Mutating a nanobody against a GCN5-related N-acetyltransferase

The target is a GCN5-related N-acetyltransferase from Kangiellaceae, a member of an enzyme family that typically transfers acetyl groups from acetyl-coenzyme A to amines. The site considered here takes in its N-terminal strand, a neighbouring helix and residues toward its C-terminus.

Target sequence: MISLRWRSWNGLSKKELYDLLQLRLAVFCVEQNCPYQDLDGLDKEAMHLLAYEDGKLVGYLRLFESLEHYHGLAAIGRVCTEGSARKKGLAREMMQLALSYSDEHFAKNIKISAQEYLEDFYSSLDFVTVTEPYLEDGIPHIGMIRQYEDNDA

Starting nanobody: QVQLVESGGGLVQPGGSLRLSCAASGFTISDAYMTWVRQAPGKGPEWIADISRRGKINRDDSTKGRFTISRDNAKNTLYLQMTSLKPEDTALYYCTAIFPPRRNPLEYTLYRGPGTQVTVSS

The predicted pose of the binder on its target:
Amino acid sequence: MISLRWRSWNGLSKKELYDLLQLRLAVFCVEQNCPYQDLDGLDKEAMHLLAYEDGKLVGYLRLFESLEHYHGLAAIGRVCTEGSARKKGLAREMMQLALSYSDEHFAKNIKISAQEYLEDFYSSLDFVTVTEPYLEDGIPHIGMIRQYEDNDA
Amino acid sequence: QVQLVESGGGLVQPGGSLRLSCAASGFTISDAYMTWVRQAPGKGPEWIADISRRGKINRDDSTKGRFTISRDNAKNTLYLQMTSLKPEDTALYYCTAIFPPRRNPLEYTLYRGPGTQVTVSS
Repeated sequence: MISLRWRSWNGLSKKELYDLLQLRLAVFCVEQNCPYQDLDGLDKEAMHLLAYEDGKLVGYLRLFESLEHYHGLAAIGRVCTEGSARKKGLAREMMQLALSYSDEHFAKNIKISAQEYLEDFYSSLDFVTVTEPYLEDGIPHIGMIRQYEDNDA
Repeated sequence: QVQLVESGGGLVQPGGSLRLSCAASGFTISDAYMTWVRQAPGKGPEWIADISRRGKINRDDSTKGRFTISRDNAKNTLYLQMTSLKPEDTALYYCTAIFPPRRNPLEYTLYRGPGTQVTVSS
């Protein structure tokens, strides 16, 4: 049974904060063999989605209502799952919750910097590639945008 | 007690059709984000289609013309209509549901059914 929860910065417990940083370090630095400063000063401005299975954090992303270096667009980053949970479709479920949350609360377009090999995954979530590939910490990335559609019209 | 129970799988010839059902109990399916997923032996899970609480549908492009997700709120049941089945569609098909508990609208539980086997003989 996987339980997912939203937390603001001030709503994170010490355990939740430690768990999410530990998962990010394991996935983005250790597994990818990519030393970089993961703590970029932006976590205080995000909503955090945490996915737990049997008391273990197995998935995470952060969601911004407005990100300055994306010119005020909503943004999603640090999308990651623990290795044992990756074959269970958890990343897609987490993304759908984040998109729904953003549509309901922010009503804005969303930008991501996605690893290039995941282009088809994010395209299936209505993201469209808007940049040429670029290197981020030595790993190929693409910028993608998902358009907000107001269905009240 | 939340439960998801899939049915409608079985052995079918190439080109055939099946309608899968996912009967939900313990919650109202229109309050949930519902998904169909399949998993072939030795492969990772493959998303097929989902339907939001408001009824928005997303479908995988590779099966878009052959597979249709729907729900019947009166029967509290999610469906996957499959046509023009191919041997490559052989897999365990299961549904998932995400909905918030009543006491905390910021917390969600992901539920998964046990699945129903679809085998397309070649």

All structures and changes in binding described here come from computer prediction, with nothing measured in the lab. Residues are numbered sequentially along each chain, without an antibody numbering scheme, and CDR1, CDR2 and CDR3 are the nanobody's three variable loops. Each round makes one mutation in the current lead, the best design up to that point. The first lead is the starting nanobody, which cannot be placed on the target with confidence.

1. The first mutation is tyrosine in place of Ile98, in CDR3, and relative to the current lead it makes the predicted interaction weaker. A branched aliphatic side chain gives way to a larger aromatic ring with a hydroxyl group. Neither version has a reliable position on the target, so contacts cannot explain the loss. Ile98 stays.

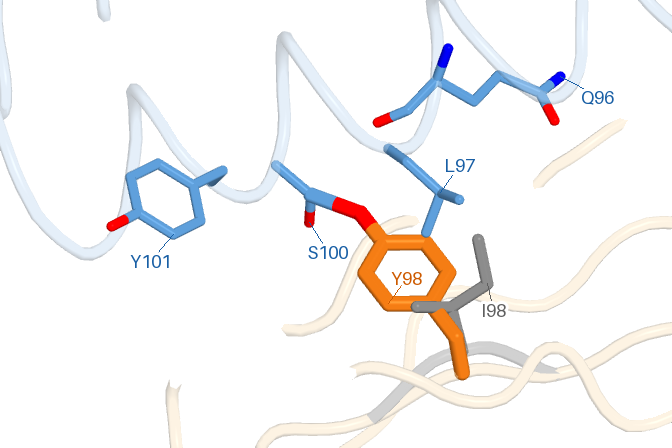
Tyrosine (orange) in place of Ile98 (gray), with the old binder laid onto the new pose and target residues Gln96, Leu97, Ser100 and Tyr101 in blue. Only one of the repeated predictions is pictured each time, with dashes for its possible hydrogen bonds; only those that persist from model to model count as bonds in the text.

2. The variant with tyrosine in place of Leu110, also in CDR3, is predicted to be a worse binder than the current lead. This is another exchange of aliphatic for aromatic, and again the complex is too uncertain to show what the ring meets. The mutation is dropped.

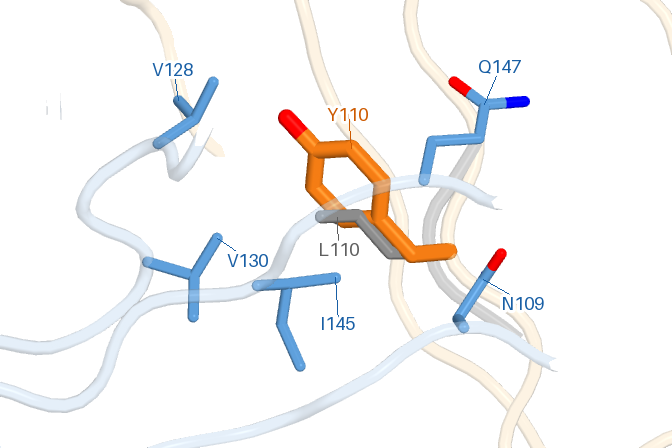
Tyrosine in place of Leu110, with the old binder laid onto the new pose, shown with target Val128, Val130, Ile145 and Gln147.

3. Introduce asparagine in place of Thr35, in CDR1, and what you get is no real shift in predicted binding. Both side chains are small and polar, and neither gives the nanobody a well-defined position. The starting design remains the lead.

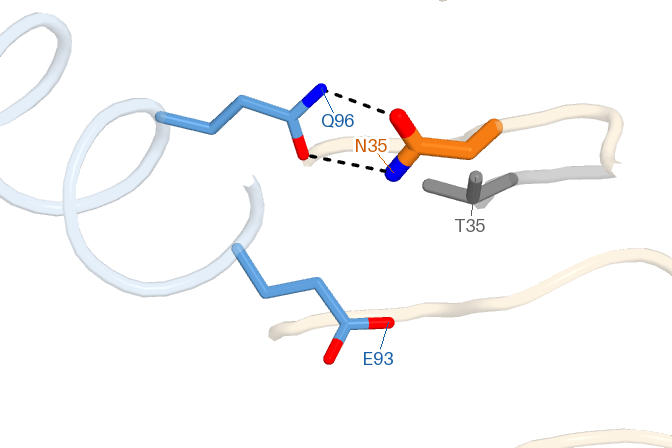
Asparagine in place of Thr35, with target Glu93 and Gln96.

4. All told, the variant with leucine in place of Asp50, in CDR2, is expected to bind more weakly. The mutation trades a negative charge for a hydrocarbon of similar shape. With the docking still unsettled, the decline cannot be traced to any target residue, and Asp50 is retained.

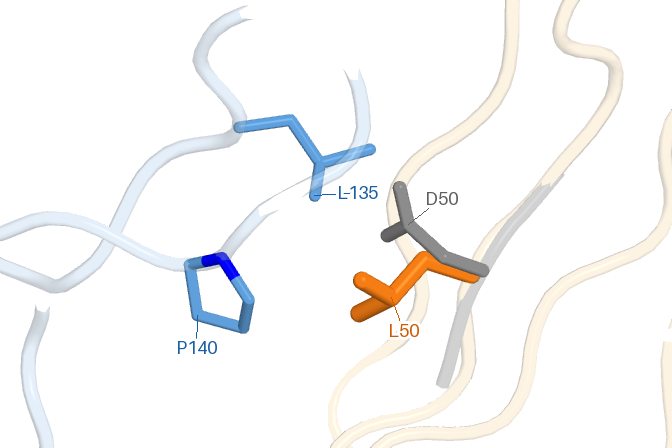
Leucine in place of Asp50, with the old binder laid onto the new pose, shown with target Leu135 and Pro140.

5. Relative to the current lead, isoleucine in place of Leu110 makes the modelled interaction stronger. The leucine version has no dependable contacts to compare, but Ile110 rests against target Ile2, Leu4 and Glu93, and its backbone hydrogen-bonds to that of Ile2. Isoleucine branches at the beta carbon, which favors an extended backbone. It may therefore help CDR3 lie along the target's N-terminal strand while fitting the aliphatic side chains there better than leucine or tyrosine does. This variant becomes the lead.

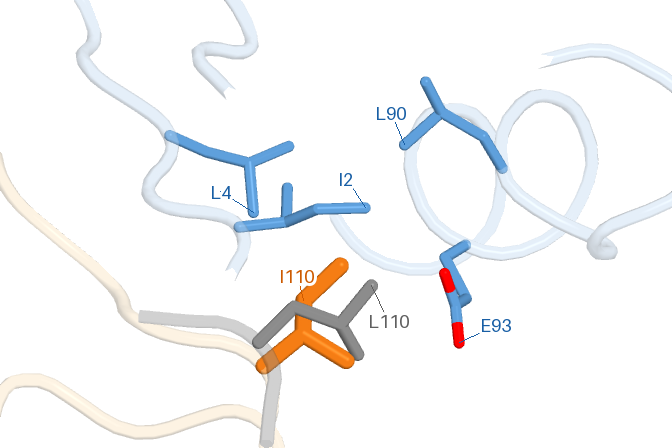
Isoleucine in place of Leu110, with target Ile2, Leu4, Leu90 and Glu93.

6. With leucine in place of Glu107, in CDR3, the nanobody is computed to be a worse binder than the current lead. The glutamate lies against target Arg5 and forms a salt bridge with Arg7, whereas leucine only grazes Leu4 and Arg5. Side chains alternate between the two faces of a strand, so these arginines share a face and make a positive patch. Removing their acidic partner is the likely cost, and Glu107 stays.

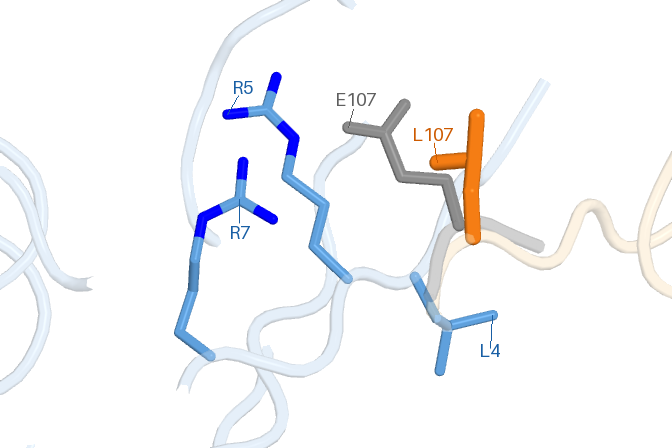
Leucine in place of Glu107, with target Leu4, Arg5 and Arg7.

7. Put leucine in place of Arg54, in CDR2, and predicted binding is about the same. The arginine only brushes target Tyr148, Asp152 and Ala153, and leucine makes equally faint contact with Glu104 and Asn151. Elsewhere, binder Glu107 gains a salt bridge with target Arg5, without a net benefit. Position 54 appears to be peripheral, and the lead is unchanged.

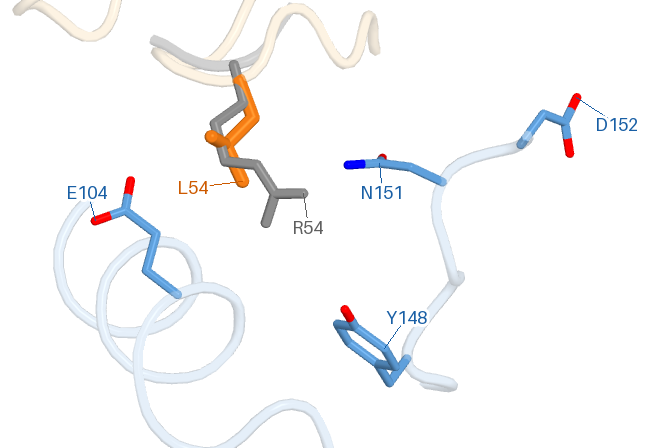
Leucine in place of Arg54, with target Glu104, Tyr148, Asn151 and Asp152.

8. The variant with arginine in place of Lys56, in CDR2, is predicted to bind far more strongly. Lysine forms a salt bridge with target Glu149 and touches Asp152. Arginine keeps the Glu149 bridge, adds bridges to Asp103 and Asp126, and hydrogen-bonds to the backbone of Gln147. Both residues sit near the like charge of target Arg146, and the new arginine lies against it as well as Glu149. Since the charge is unchanged, geometry probably explains the gain: the broad, flat guanidinium group can reach more widely spaced acceptors than lysine's amine. Arg56 is carried forward.

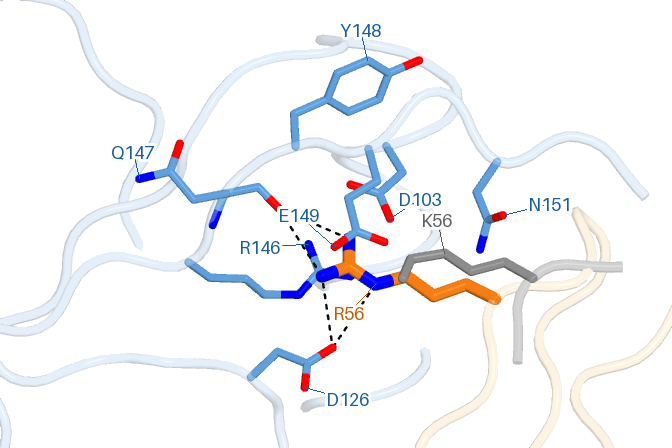
Arginine in place of Lys56, with target Asp103, Asp126, Arg146, Gln147 and Glu149.

9. Compared with the current lead, tyrosine in place of Thr109, in CDR3, strengthens the computed interaction. Threonine contacts only target Met1, while tyrosine spans Met1 and Ser3. A larger, more hydrophobic side chain plausibly covers this end of the strand better. Binder Thr35 also gains a hydrogen bond to target Gln96, so some of the benefit may arise away from the mutation. Tyr109 joins the lead.

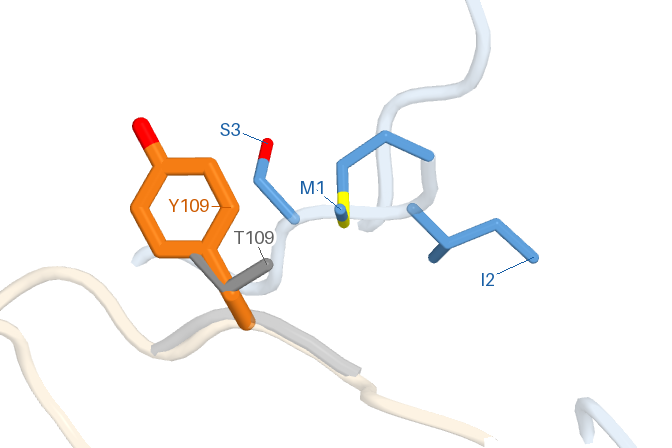
Tyrosine in place of Thr109, with target Met1, Ile2 and Ser3.

10. The variant with isoleucine in place of Tyr33, in CDR1, is modelled as a better binder than the current lead. Both side chains sit against Gln96, Leu97 and Ser100 on the target helix, but tyrosine's hydrogen bond to target Glu104 is lost. Meanwhile binder Arg53 settles against Glu104, and binder Asp50 loses its packing against Gln96. A compact side chain may suit the helix surface and leave room for Arg53, more than repaying the hydrogen bond. Ile33 is kept.

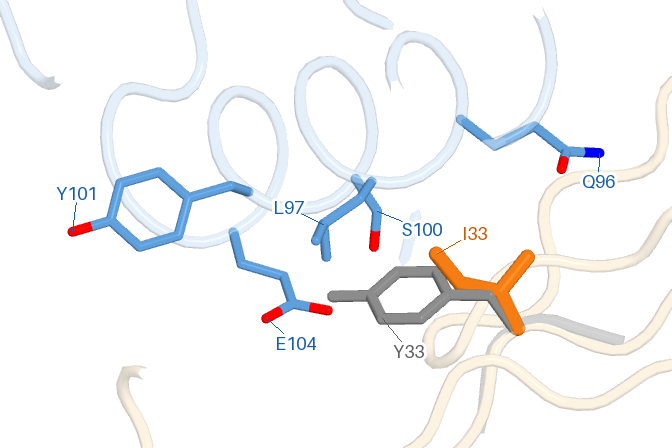
Isoleucine in place of Tyr33, with target Gln96, Leu97, Ser100 and Glu104.

11. Introduce isoleucine in place of Tyr108, in CDR3, and the result is a decline in predicted binding. The backbone hydrogen bond with target Leu4 survives, as does contact with Leu97, but the side chain now meets Leu4 instead of Trp6. Binder Leu106 also loses its backbone hydrogen bond with Trp6, and binder Arg53 no longer presses against target Glu104. A new contact between framework Pro45 and target Lys87 does not make up the difference. The ring seems to provide the reach to Trp6 that helps hold this end of the paired strands together, so Tyr108 stays.

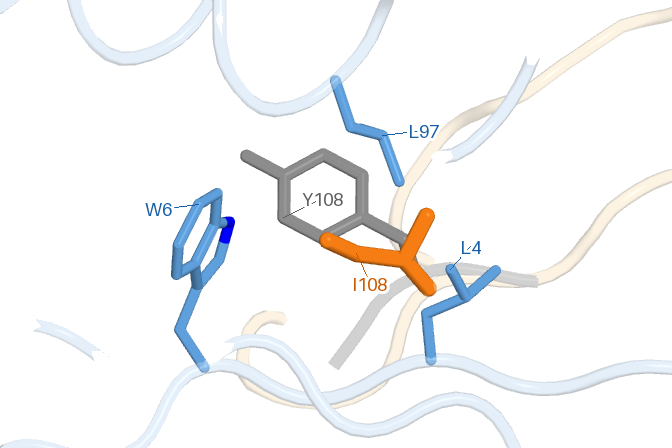
Isoleucine in place of Tyr108, with target Leu4, Trp6 and Leu97.

12. All told, the variant with lysine in place of Arg53, in CDR2, is expected to bind much as the current lead does. Lysine preserves the salt bridge with target Glu104 but not the close packing. Binder Arg54 shifts from target Glu104 to Tyr148, and binder Arg56 loses its bridge to Asp103. These rearrangements have little net effect, and the lead keeps Arg53.

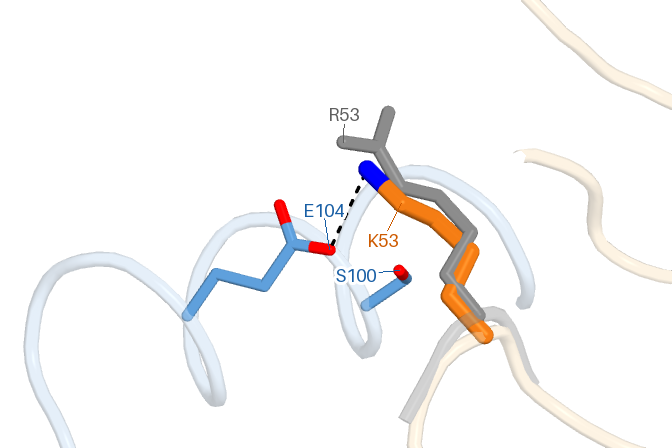
Lysine in place of Arg53, with target Ser100 and Glu104.

13. Relative to the current lead, phenylalanine in place of Arg54 makes the predicted interaction neither stronger nor weaker. In this lead the arginine leans on target Glu104, and the ring touches both Glu104 and Asp152. Elsewhere, binder Ile33 and Arg53 lose their packing against target Leu97 and Glu104 respectively, and binder Arg56 loses its Asp103 bridge. Together with round 7, this suggests that position 54 accepts charged, aliphatic and aromatic residues alike. The mutation is not adopted.

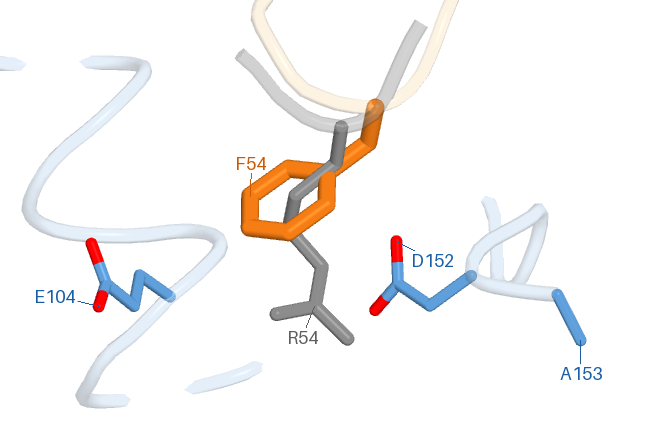
Phenylalanine in place of Arg54, with target Glu104, Asp152 and Ala153.

14. With threonine in place of Arg53, the nanobody is computed to be about as good a binder as the current lead. The short side chain gives up both the salt bridge and the packing with target Glu104 and only skims Ser100. Binder Arg54 also loses its contact with Glu104. That salt bridge apparently adds little, perhaps because exposed charges are nearly as well satisfied by water as by each other. The lead stands.

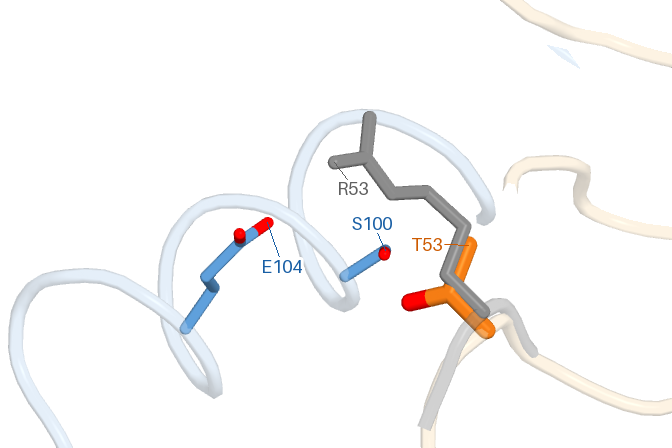
Threonine in place of Arg53, with target Ser100 and Glu104.

15. Put isoleucine in place of Tyr109 and you get no appreciable shift in modelled binding. Isoleucine covers target Met1 and Ser3 as tyrosine does, although binder Tyr111 loses contact with Met1. Read alongside round 9, this suggests that covering both target residues matters more than having a ring, in contrast to neighbouring position 108. Tyr109 remains.

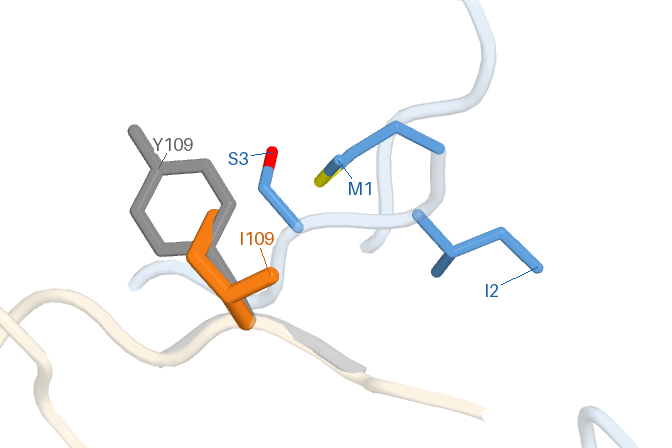
Isoleucine in place of Tyr109, with target Met1, Ile2 and Ser3.

16. On balance, the variant with glutamine in place of Arg53 is predicted to bind no differently. The neutral amide exchanges arginine's interactions with target Glu104 for a hydrogen bond to Ser100, and binder Arg54 again comes away from Glu104. Lysine, threonine and glutamine all roughly match arginine, so a positive charge looks optional here. Arg53 is left in place.

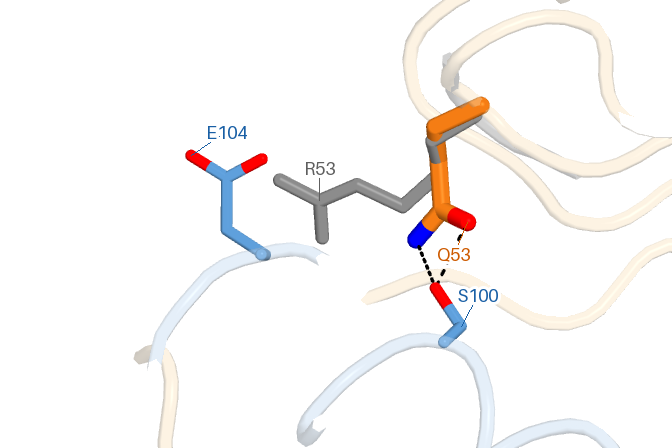
Glutamine in place of Arg53, with target Ser100 and Glu104.

17. Against the current lead, methionine in place of Ile98 leaves the computed interaction about as strong. Isoleucine touches target Glu93, and the longer, flexible methionine also reaches Leu97. Binder Asp50 regains its packing against target Gln96, while binder Thr35 loses its hydrogen bond to that residue. The gains and the loss may offset each other, and Ile98 is retained.

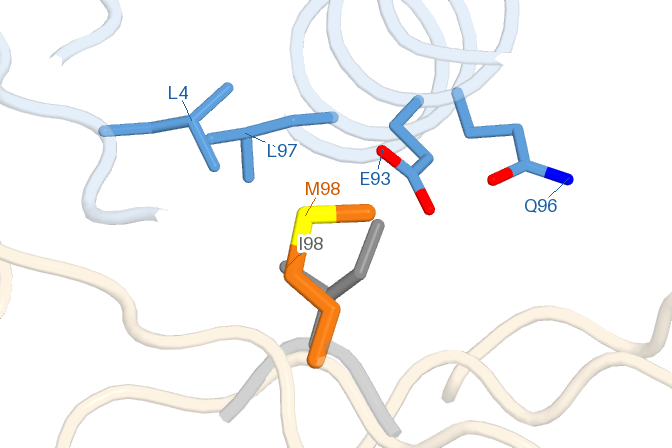
Methionine in place of Ile98, with target Leu4, Glu93, Gln96 and Leu97.

The best design overall is the lead from round 10. It carries isoleucine in place of Tyr33, arginine in place of Lys56, tyrosine in place of Thr109 and isoleucine in place of Leu110. It is predicted to bind far better than the starting nanobody, and its interface is modelled with confidence.

Final nanobody: QVQLVESGGGLVQPGGSLRLSCAASGFTISDAIMTWVRQAPGKGPEWIADISRRGRINRDDSTKGRFTISRDNAKNTLYLQMTSLKPEDTALYYCTAIFPPRRNPLEYYIYRGPGTQVTVSS

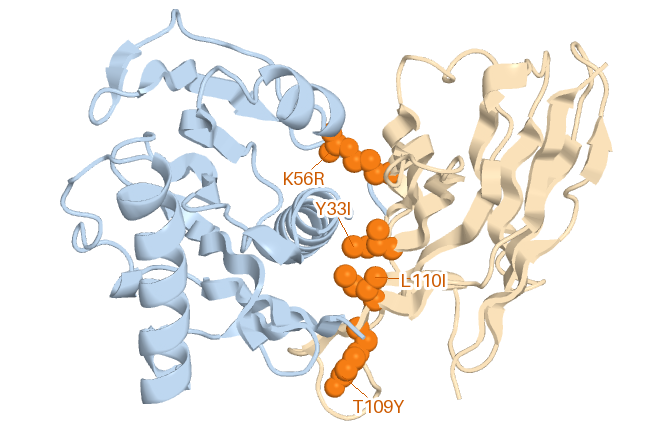
The whole final complex, with the target in pale blue, the binder in pale orange and the mutated side chains Ile33, Arg56, Tyr109 and Ile110 as orange spheres.

The predictions favor a binder whose CDR3 runs alongside the target's N-terminal strand, with the backbones of binder Leu106, Tyr108 and Ile110 hydrogen-bonded to target Trp6, Leu4 and Ile2 respectively. On that scaffold they favor an acidic residue at 107 for target Arg5 and Arg7, and an aromatic ring at 108 for Trp6 and Leu97. Position 109 does well with either tyrosine or isoleucine over target Met1 and Ser3, and position 110 with beta-branched isoleucine against Ile2 and Leu4.

Away from the strand, the largest predicted gain comes from arginine at 56, set among target Asp103, Asp126 and Glu149. Against the helix, the models favor compact, hydrophobic isoleucine at 33, with binder Thr35 and Asp50 hydrogen-bonding to target Gln96. The framework adds contacts that no round tests: Pro45 with target Lys88, and Trp47 with Arg92 and Ser124. Binder positions 53 and 54 tolerate every substitution tried and gain from none.

The predictions argue against replacing the acids at 50 or 107 with leucine, or trading the ring at 108 for isoleucine. They also disfavor tyrosine at 98 or 110, although those results, like the one at 50, come from complexes too uncertain to reveal a cause.